Scientist: What surface of the target does the binder cover?

Colleague: The target is a helix-turn-helix protein from Hyphomicrobiales. The binder, a nanobody, covers a tryptophan-bearing loop, a neighboring helix with exposed aromatic side chains, and the stretch just beyond that helix. Every structure and every effect on binding here is computed, not measured.

Scientist: The target sequence is: MAHVSSHTSVQPDEWLCTKEVARLTKLSPSLYEKARLPGRWNGLPWYKIGGRVLYRKSEVLAWMDSFRIEGGVRHV

The starting binder is: QVQLQESGGGLVQAGGSLRLSCAASGNTFSINAVGWYRQAPGKERELVASIYRNGVTNYADSVKGRFTISRDNAKNTVYLQMNSLKPEDTAVYYCAAVLLTYDSSGRVVPGGGDYWGQGTQVTVSS

Computed backbone of the complex, before any changes:
């Protein structure tokens, strides 16, 4: 597996702030902010790093892919 | 409305194993993700593991290689197999689920709400 030499230590591919996540996903920043309130969760991992809230781009994309409806039939 | 019931918590010696279960009832076909959180005394609640409807899993670094999340769709149950337990794993473990909804263009999106169980205590003695 290739080492990412542009970073001091190999970590997930790209870190995004809330605004960048909202732009990437075409969902409102408020959606992500509300999901971070105590006792709330929308399934997307997030990190608090140096007082900042950040997301891994690869996890955001995997989360978005989870909304794909396979087969088109919903179980009752 | 989704109801979640955790089970499988208890007291175990370090190095031991436990399997937690999260049984879901109600509108279960709309669940997008199920996750396990834990909260130790004096600490914030943290995500331990999660599984999406498409089978993708996520794990906290502190549990990778020791914990496995899995799902049995026929039973509407998500499991957390916890091996090689350490005293640091002592916490109340909570199951959480996130439901889907549809936006104005008919796309499936987050927004159907999140639901939480009441928690189950896991205590790992040294």
């Amino acid at each position: 597996m290739a080492h990412v030499s542009s970073h001091t230590s190999v970590q997930p591919d790209e870190w995004l702030c809330t605004k960048e996540v909202a732009r990437l996903t075409k969902l409102s920043p408020s959606l992500y902010e509300k999901a971070r309130l105590p006792g709330r969760w929308n399934g997307l991992p997030w990190y608090k790093i140096g007082g900042r809230v950040l997301y891994r781009k690869s996890e955001v994309l995997a989360w978005m892919d989870s909304f794909r409806i396979e087969g088109g039939v919903r179980h009752v | 409305q989704v109801q979640l019931q955790e089970s499988g918590g208890g007291l175990v010696q370090a190095g031991g194993s436990l399997r937690l279960s999260c049984a879901a009832s109600g509108n279960t076909f709309s669940i997008n993700a199920v996750g396990w959180y834990r909260q130790a005394p004096g600490k914030e609640r943290e995500l331990v593991a999660s599984i999406y409807r498409n089978g993708v899993t996520n794990y906290a670094d502190s549990v990778k290689g020791r914990f496995t999340i899995s799902r049995d769709n026929a039973k509407n149950t998500v499991y957390l197999q916890m091996n090689s337990l350490k005293p640091e794993d002592t916490a109340v473990y909570y199951c959480a689920a996130v439901l889907l909804t549809y936006d104005s263009s008919g796309r499936v999106v987050p927004g159907g709400g999140d639901y939480w169980g009441q928690g189950t205590q896991v205590t790992v003695s040294s």

Numbering is sequential along each chain, not by an antibody scheme. Trial 1 combines p.Asn32Leu in CDR1 with p.Pro110Lys in CDR3. Asn32 hydrogen-bonds to target Ser66 and touches Phe67, while Pro110 nestles among target Leu27, Leu31, Trp63 and Phe67. Is predicted binding tightened or loosened?

Colleague: Greatly loosened, by the look of it, with no reliable pose. Leucine cannot make that hydrogen bond, and lysine brings charge to a greasy patch. Either could be responsible.

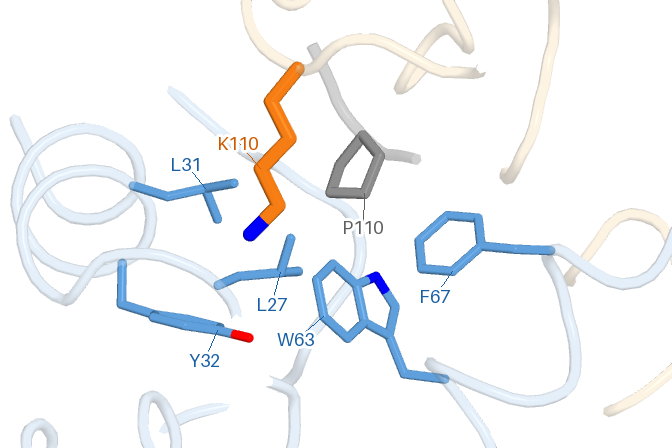
Binder edit p.Pro110Lys laid onto the earlier pose, with the old side chain gray, the new one orange, and target residues including Leu27, Trp63 and Phe67 blue. The close-ups each come from a single predicted structure, whose polar contacts are dashed; the text counts only contacts that most of the models share.

Scientist: Trial 2 pairs p.Ser30Arg in CDR1 with p.Val56Leu in CDR2. Ser30 has no lasting contact, and Val56 grazes target Ala62. Does this cost any predicted binding?

Colleague: Yes, a great deal, and the binder cannot be placed with confidence. Such sparse contacts don't explain the loss.

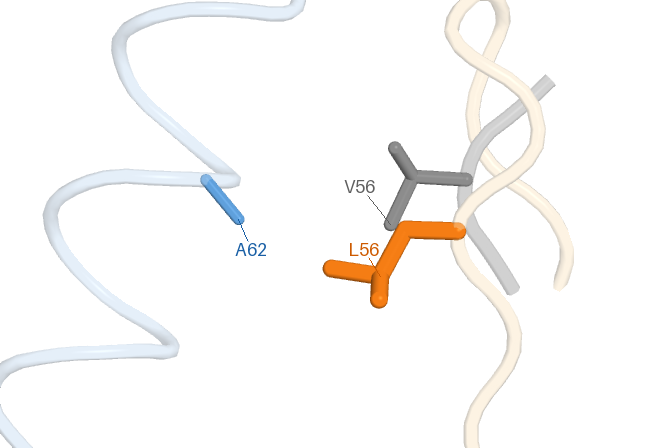
Binder edit p.Val56Leu beside target Ala62.

Scientist: Trial 3 is p.Asn58Tyr in CDR2, where the asparagine rests against target Pro45. Would it be expected to bind better or worse than the best design so far?

Colleague: Much worse, and its pose is uncertain. The large ring may not be accommodated with the rest of CDR2 as it stands.

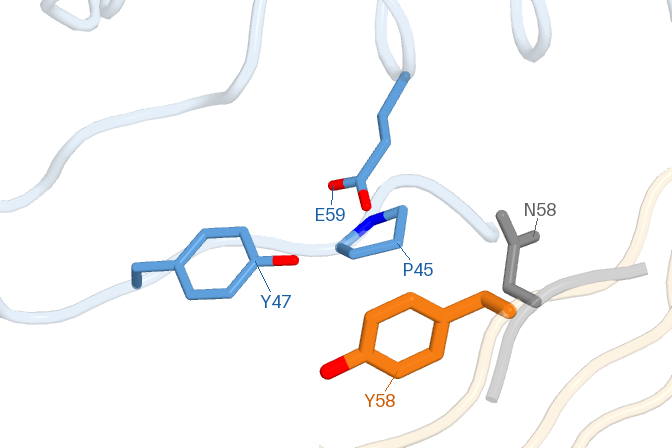
Binder edit p.Asn58Tyr near target Pro45, Tyr47 and Glu59.

Scientist: Trial 4 has p.Phe29Ser in CDR1 and p.Asp114Gln in CDR3. Phe29 makes no regular contact, and Asp114 forms a salt bridge with target Arg40. Tighter or looser in the model?

Colleague: Far looser, with no dependable pose. Neutral glutamine cannot keep the salt bridge, though removing Phe29 could also unsettle the binder's own loop.

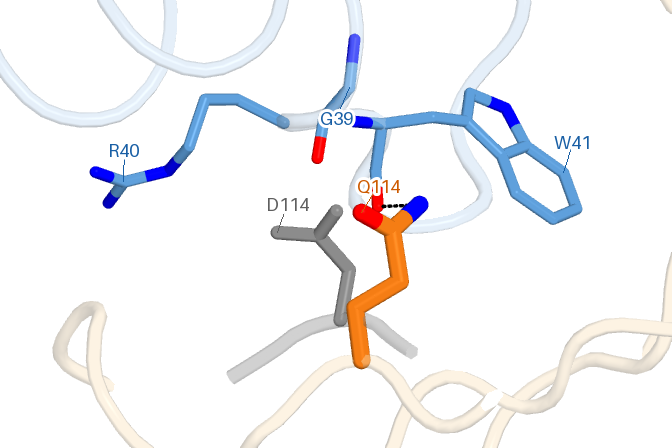
Binder edit p.Asp114Gln with target Gly39, Arg40 and Trp41.

Scientist: Trial 5 brings p.Val34Met in CDR1 and p.Val108Pro in CDR3. Val34 brushes target Trp41, and Val108 leans on target Ile69. Is there a predicted cost?

Colleague: No, it gains binding in the model and becomes the best design so far, so both edits carry forward. Met34 and Pro108 touch the same partners as before. Proline may stiffen CDR3, or methionine may fill the binder's core better, but the pair cannot be separated.

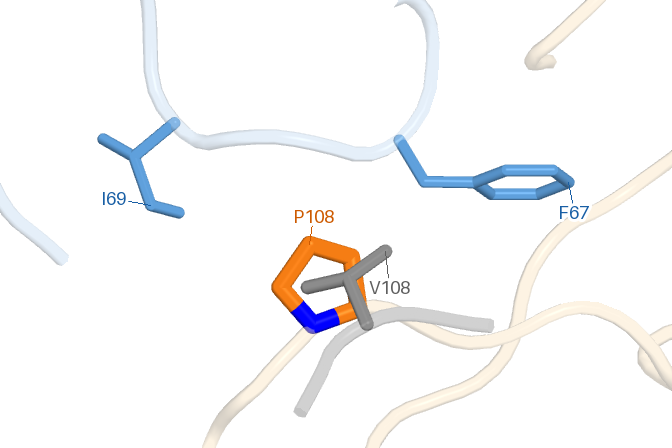
Binder edit p.Val108Pro beside target Phe67 and Ile69.

Scientist: Trial 6 tries p.Asn58Tyr on this new background, with Asn58 still against target Pro45. Is it expected to bind better or worse?

Colleague: Much worse than the best design so far, again without a trustworthy pose. Met34 and Pro108 apparently do nothing to accommodate the ring.

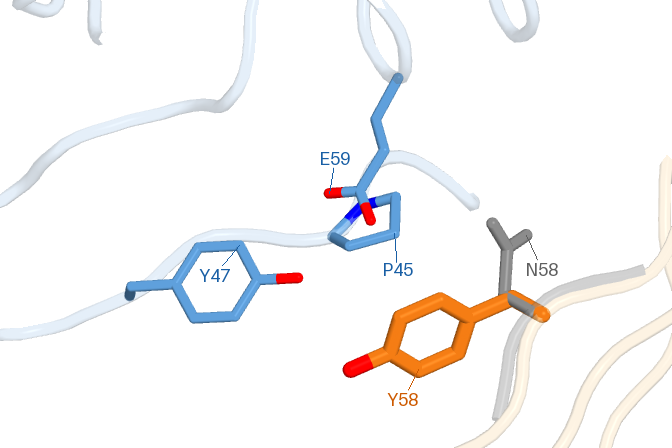
Binder edit p.Asn58Tyr laid onto the earlier pose, near target Pro45, Tyr47 and Glu59.

Scientist: Trial 7 is p.Ser50Gly in CDR2, where the serine lies against target Trp41. Does modelled binding tighten or loosen?

Colleague: It loosens sharply, and the placement becomes unreliable. Glycine probably removes part of the wall around that tryptophan and makes the backbone more flexible.

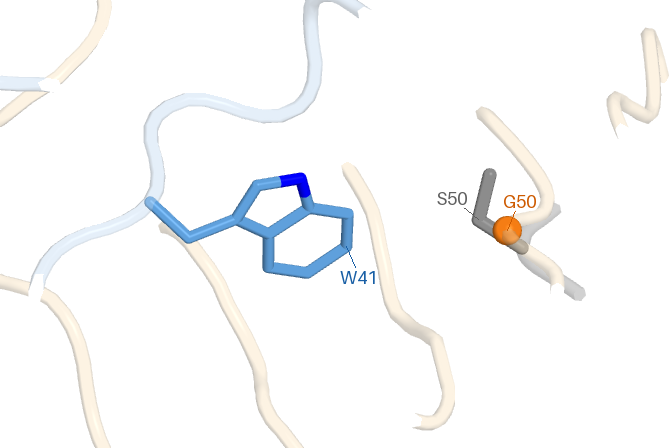
Binder edit p.Ser50Gly next to target Trp41.

Scientist: Trial 8 makes p.Val109Asn and p.Pro110Leu in CDR3. Val109 skims target Phe67, and Pro110 sits in the target's patch of Leu27, Leu31, Trp63 and Phe67. Do they cost predicted binding?

Colleague: Yes, heavily, and no convincing pose emerges. Leucine stays hydrophobic but lacks proline's compact ring. The polar Asn109 may contribute too.

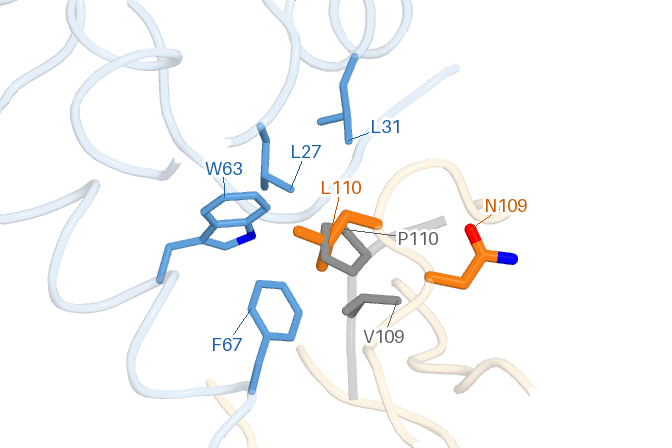
Binder edits p.Pro110Leu and p.Val109Asn with target Leu27, Leu31, Trp63 and Phe67.

Scientist: Trial 9 is p.Pro110Phe alone, at that same patch. Better or worse than the best design so far?

Colleague: Predicted to be far worse, with the pose in doubt. This isolates the position. Together with the lysine and leucine variants, it suggests that proline's small size or backbone constraint matters beyond greasiness.

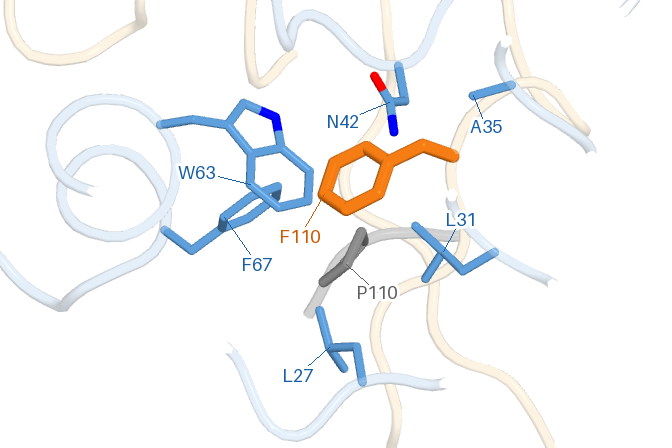
Binder edit p.Pro110Phe laid onto the earlier pose, near target Leu27, Leu31, Trp63 and Phe67.

Scientist: Trial 10 combines p.Val98Tyr and p.Asp114Val in CDR3. Val98 touches target Trp41 and Asn42, and Asp114 pairs with target Arg40. Is the expected grip tighter or looser?

Colleague: Much looser, with no credible pose. Tyrosine may crowd the target loop, and valine, like glutamine earlier, offers Arg40 no countercharge.

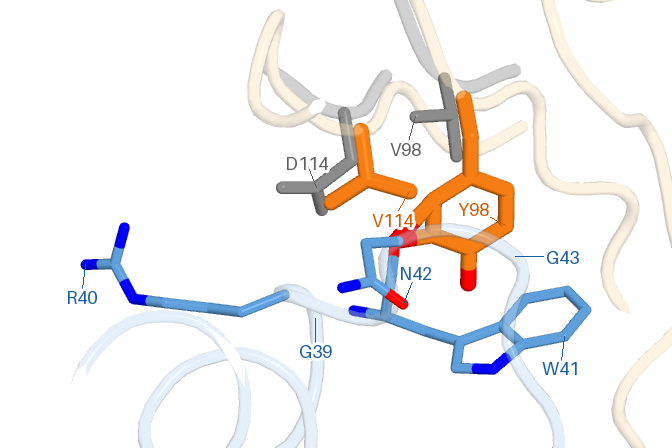
Binder edits p.Val98Tyr and p.Asp114Val with target Arg40, Trp41 and Asn42.

Scientist: Trial 11 joins p.Tyr52Leu with p.Asn58Tyr in CDR2. Tyr52 hydrogen-bonds to the backbone of target Gly43 and also contacts Trp63 and Ser66. Asn58 meets target Pro45. Does the pair cost anything in the model?

Colleague: No, predicted binding improves, and both edits enter the best design so far. Leu52 gives up Gly43 but keeps Trp63 and Ser66, while Tyr58 reaches Glu59 as well as Pro45. Binder Asn54 gains hydrogen bonds to target Asp65 and the Ala62 backbone, and binder Val56 settles against Ala62.

Since Tyr58 fares badly beside Tyr52, the smaller leucine may let CDR2 reseat and accept the ring. No trial tests Leu52 alone.

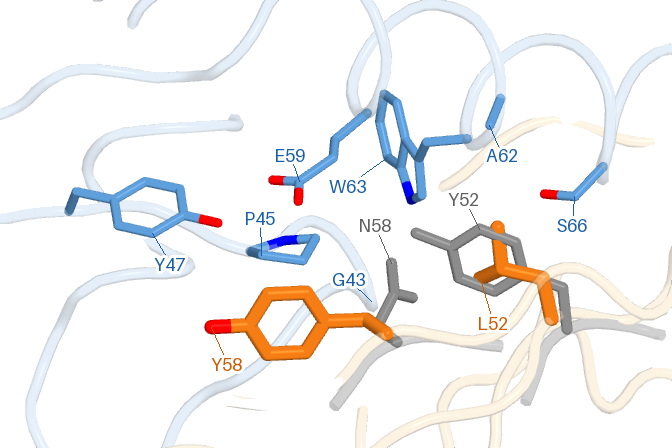
Binder edits p.Tyr52Leu and p.Asn58Tyr with target Gly43, Pro45, Glu59, Trp63 and Ser66.

Scientist: Trial 12 is p.Gly113Ser in CDR3, where the glycine has no persistent target contact. Is it expected to bind better or worse?

Colleague: Better, in the prediction, so Ser113 joins the best design so far. It has no persistent contact either, so contacts don't explain the gain. Serine might restrain the loop next to binder Asp114.

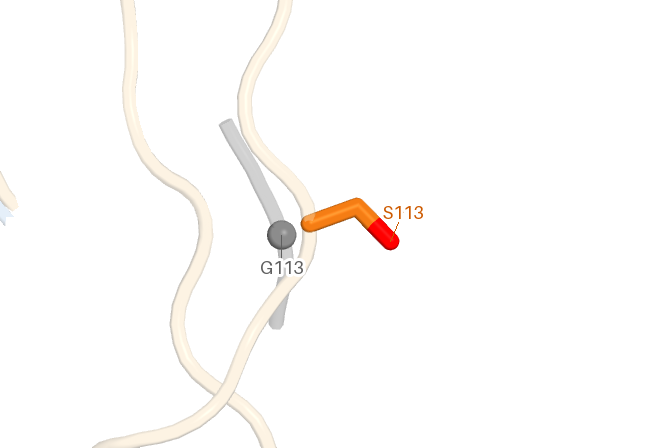
Binder edit p.Gly113Ser, with no target residue near enough to be drawn.

Scientist: Trial 13 pairs p.Gly35Tyr in CDR1 with p.Arg53Lys in CDR2. Gly35 just reaches target Trp41, and Arg53 now hydrogen-bonds to the backbone of target Ser66 and Arg68. Is predicted binding tightened or loosened?

Colleague: Greatly loosened, and the pose is unsettled. Tyrosine could take up space that Trp41 needs. Lysine keeps the charge but lacks arginine's broad, forked hydrogen-bonding tip.

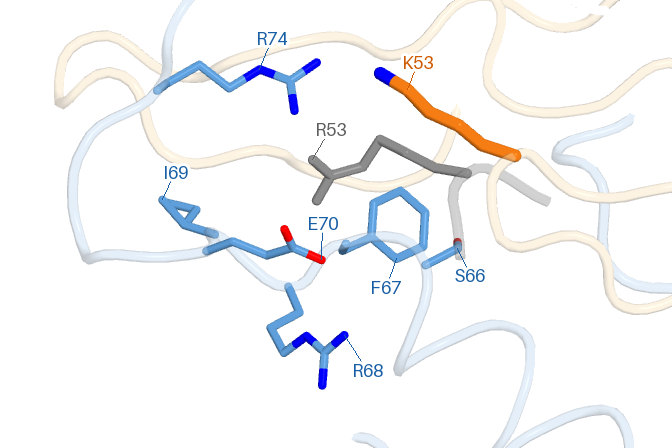
Binder edit p.Arg53Lys near target Ser66, Phe67 and Arg68.

Scientist: Trial 14 is p.Asn32Thr in CDR1, where the asparagine bonds to target Ser66 and touches Phe67. Does it cost modelled binding?

Colleague: Yes, a lot. Thr32 still touches Phe67, but the hydrogen bond is gone. Its hydroxyl probably cannot reach as far as asparagine's amide, so being polar is not enough.

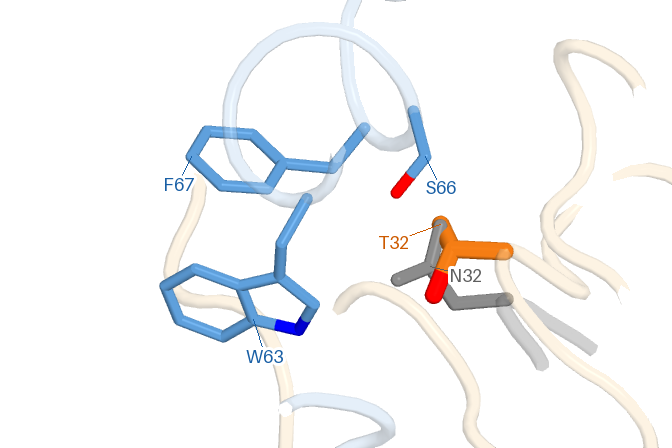
Binder edit p.Asn32Thr with target Trp63, Ser66 and Phe67.

Scientist: Trial 15 puts p.Arg53Lys with p.Pro108Arg. Arg53 holds the target backbone at Ser66 and Arg68, and Pro108 lies against target Ile69. Better or worse than the best design so far?

Colleague: Far worse by prediction, with no secure placement. Lysine may lose those backbone bonds, and a flexible, charged arginine seems a poor partner for isoleucine.

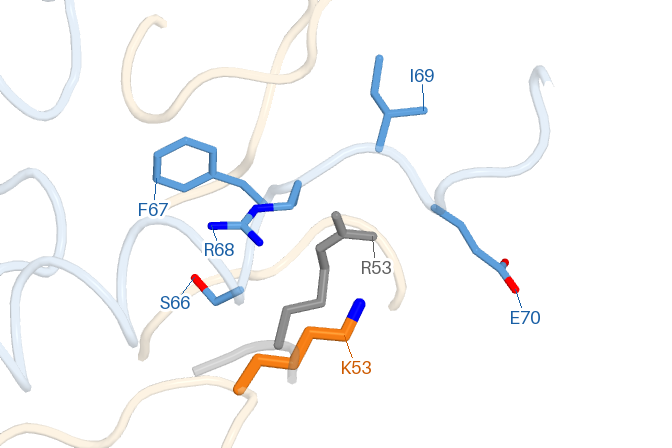
Binder edit p.Arg53Lys near target Ser66, Arg68 and Ile69.

Scientist: Trial 16 combines p.Asn32Thr with p.Pro108Met. Asn32 meets target Ser66 and Phe67, and Pro108 meets target Ile69. Tighter or looser in the model?

Colleague: Much looser. Met108 touches Phe67 as well as Ile69, but Thr32 again lacks the Ser66 bond. The threonine alone brings a large predicted loss, so all we learn about methionine is that it doesn't compensate.

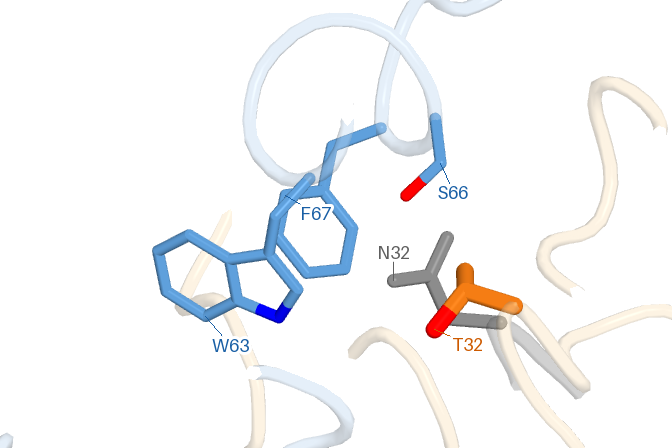
Binder edit p.Asn32Thr beside target Trp63, Ser66 and Phe67.

Scientist: Trial 17 has p.Ala33Trp in CDR1 and p.Ala97Gly in CDR3. Ala33 presses against target Trp41, which Ala97 only grazes. Is there a cost to expected binding?

Colleague: Yes, a large one, and the pose cannot be trusted. A second tryptophan probably competes for Trp41's space, while glycine may loosen the base of CDR3.

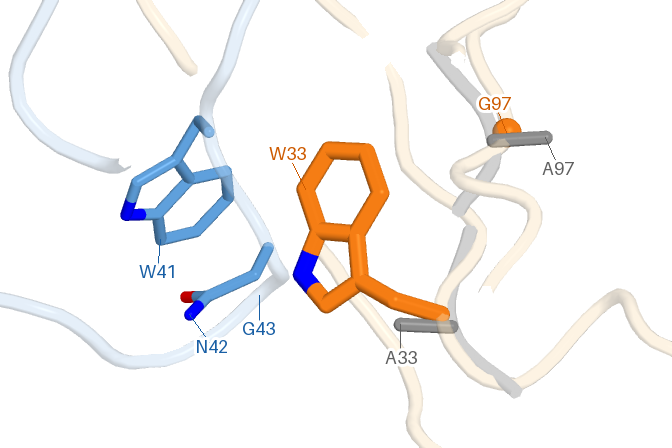
Binder edits p.Ala33Trp and p.Ala97Gly with target Trp41, Asn42 and Gly43.

Scientist: Trial 18 makes p.Leu52Ala and p.Tyr58Phe in CDR2. Leu52 contacts target Trp63 and Ser66, and Tyr58 contacts target Pro45 and Glu59. Would predicted binding be better or worse?

Colleague: Much worse than the best design so far, with no firm pose. Alanine may be too short to reach Trp63, and phenylalanine lacks a hydroxyl that could suit Glu59's surroundings.

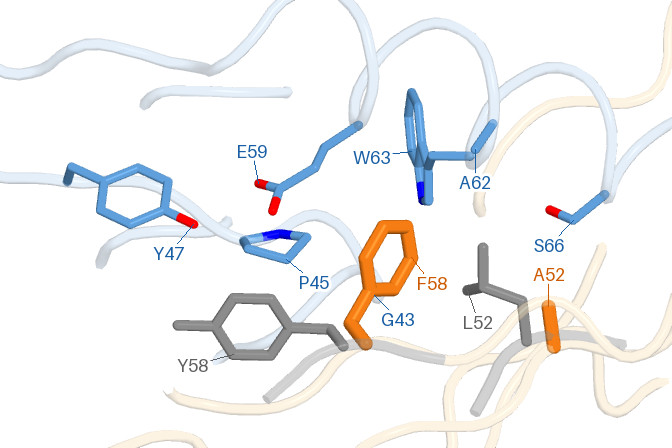
Binder edits p.Tyr58Phe and p.Leu52Ala with target Pro45, Glu59, Trp63 and Ser66.

Scientist: Trial 19 pairs p.Asn32Tyr with p.Arg53Lys. Both original residues hydrogen-bond to target Ser66, with Asn32 also touching Phe67 and Arg53 also bonding to the Arg68 backbone. Does modelled binding tighten or loosen?

Colleague: It loosens greatly, leaving the pose unresolved. Both holds on the end of the target helix are probably disturbed, though neither edit can be singled out.

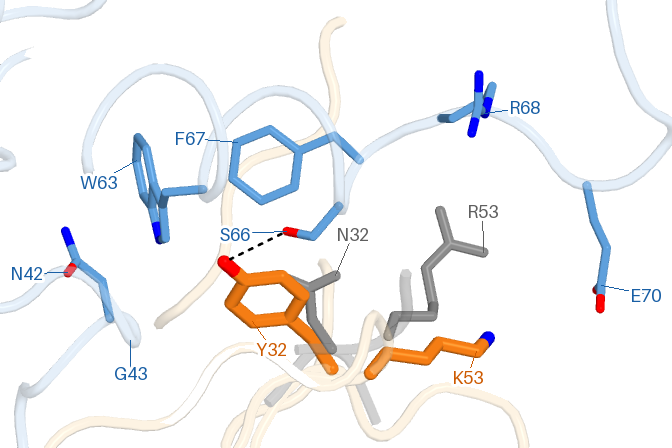
Binder edits p.Asn32Tyr and p.Arg53Lys with target Trp63, Ser66, Phe67 and Arg68.

Scientist: Which design comes out best overall?

Colleague: The one from trial 12, carrying p.Val34Met, p.Tyr52Leu, p.Asn58Tyr, p.Val108Pro and p.Gly113Ser. It is predicted to bind far better than the start, with a confidently modelled interface.

Its sequence is: QVQLQESGGGLVQAGGSLRLSCAASGNTFSINAMGWYRQAPGKERELVASILRNGVTYYADSVKGRFTISRDNAKNTVYLQMNSLKPEDTAVYYCAAVLLTYDSSGRPVPGGSDYWGQGTQVTVSS

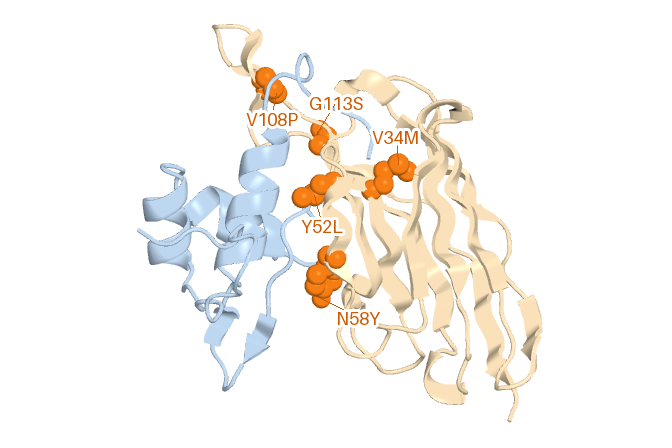
The whole final complex, with the target pale blue, the binder pale orange, and side chains that differ from the start as orange spheres.

Scientist: So what does this target want from a binder?

Colleague: The predictions favor a fitted pocket for target Trp41, lined by binder Ala33, Ser50, Ala96 and Val98 and framework Tyr37, Leu47 and Trp116. Beside it, they favor acidic Asp114 facing target Arg40. The target's hydrophobic surface around Trp63, Phe67 and Ile69 suits compact nonpolar partners, especially Pro110, supported by Leu100 and Pro108.

Along the target helix, they favor well-placed hydrogen bonds from binder Asn32, Arg53 and Asn54, with the clearest evidence for Asn32. Medium-sized Leu52 and aromatic Tyr58 are favored together, and Ser113 helps without a steady contact.

They argue against replacing Pro110 or Asn32, trimming Ser50 to glycine, or putting Tyr58 beside Tyr52. Less certainly, since these edits come only in pairs, they discourage bulky rings around target Trp41, a neutral residue at binder position 114, and lysine in place of Arg53.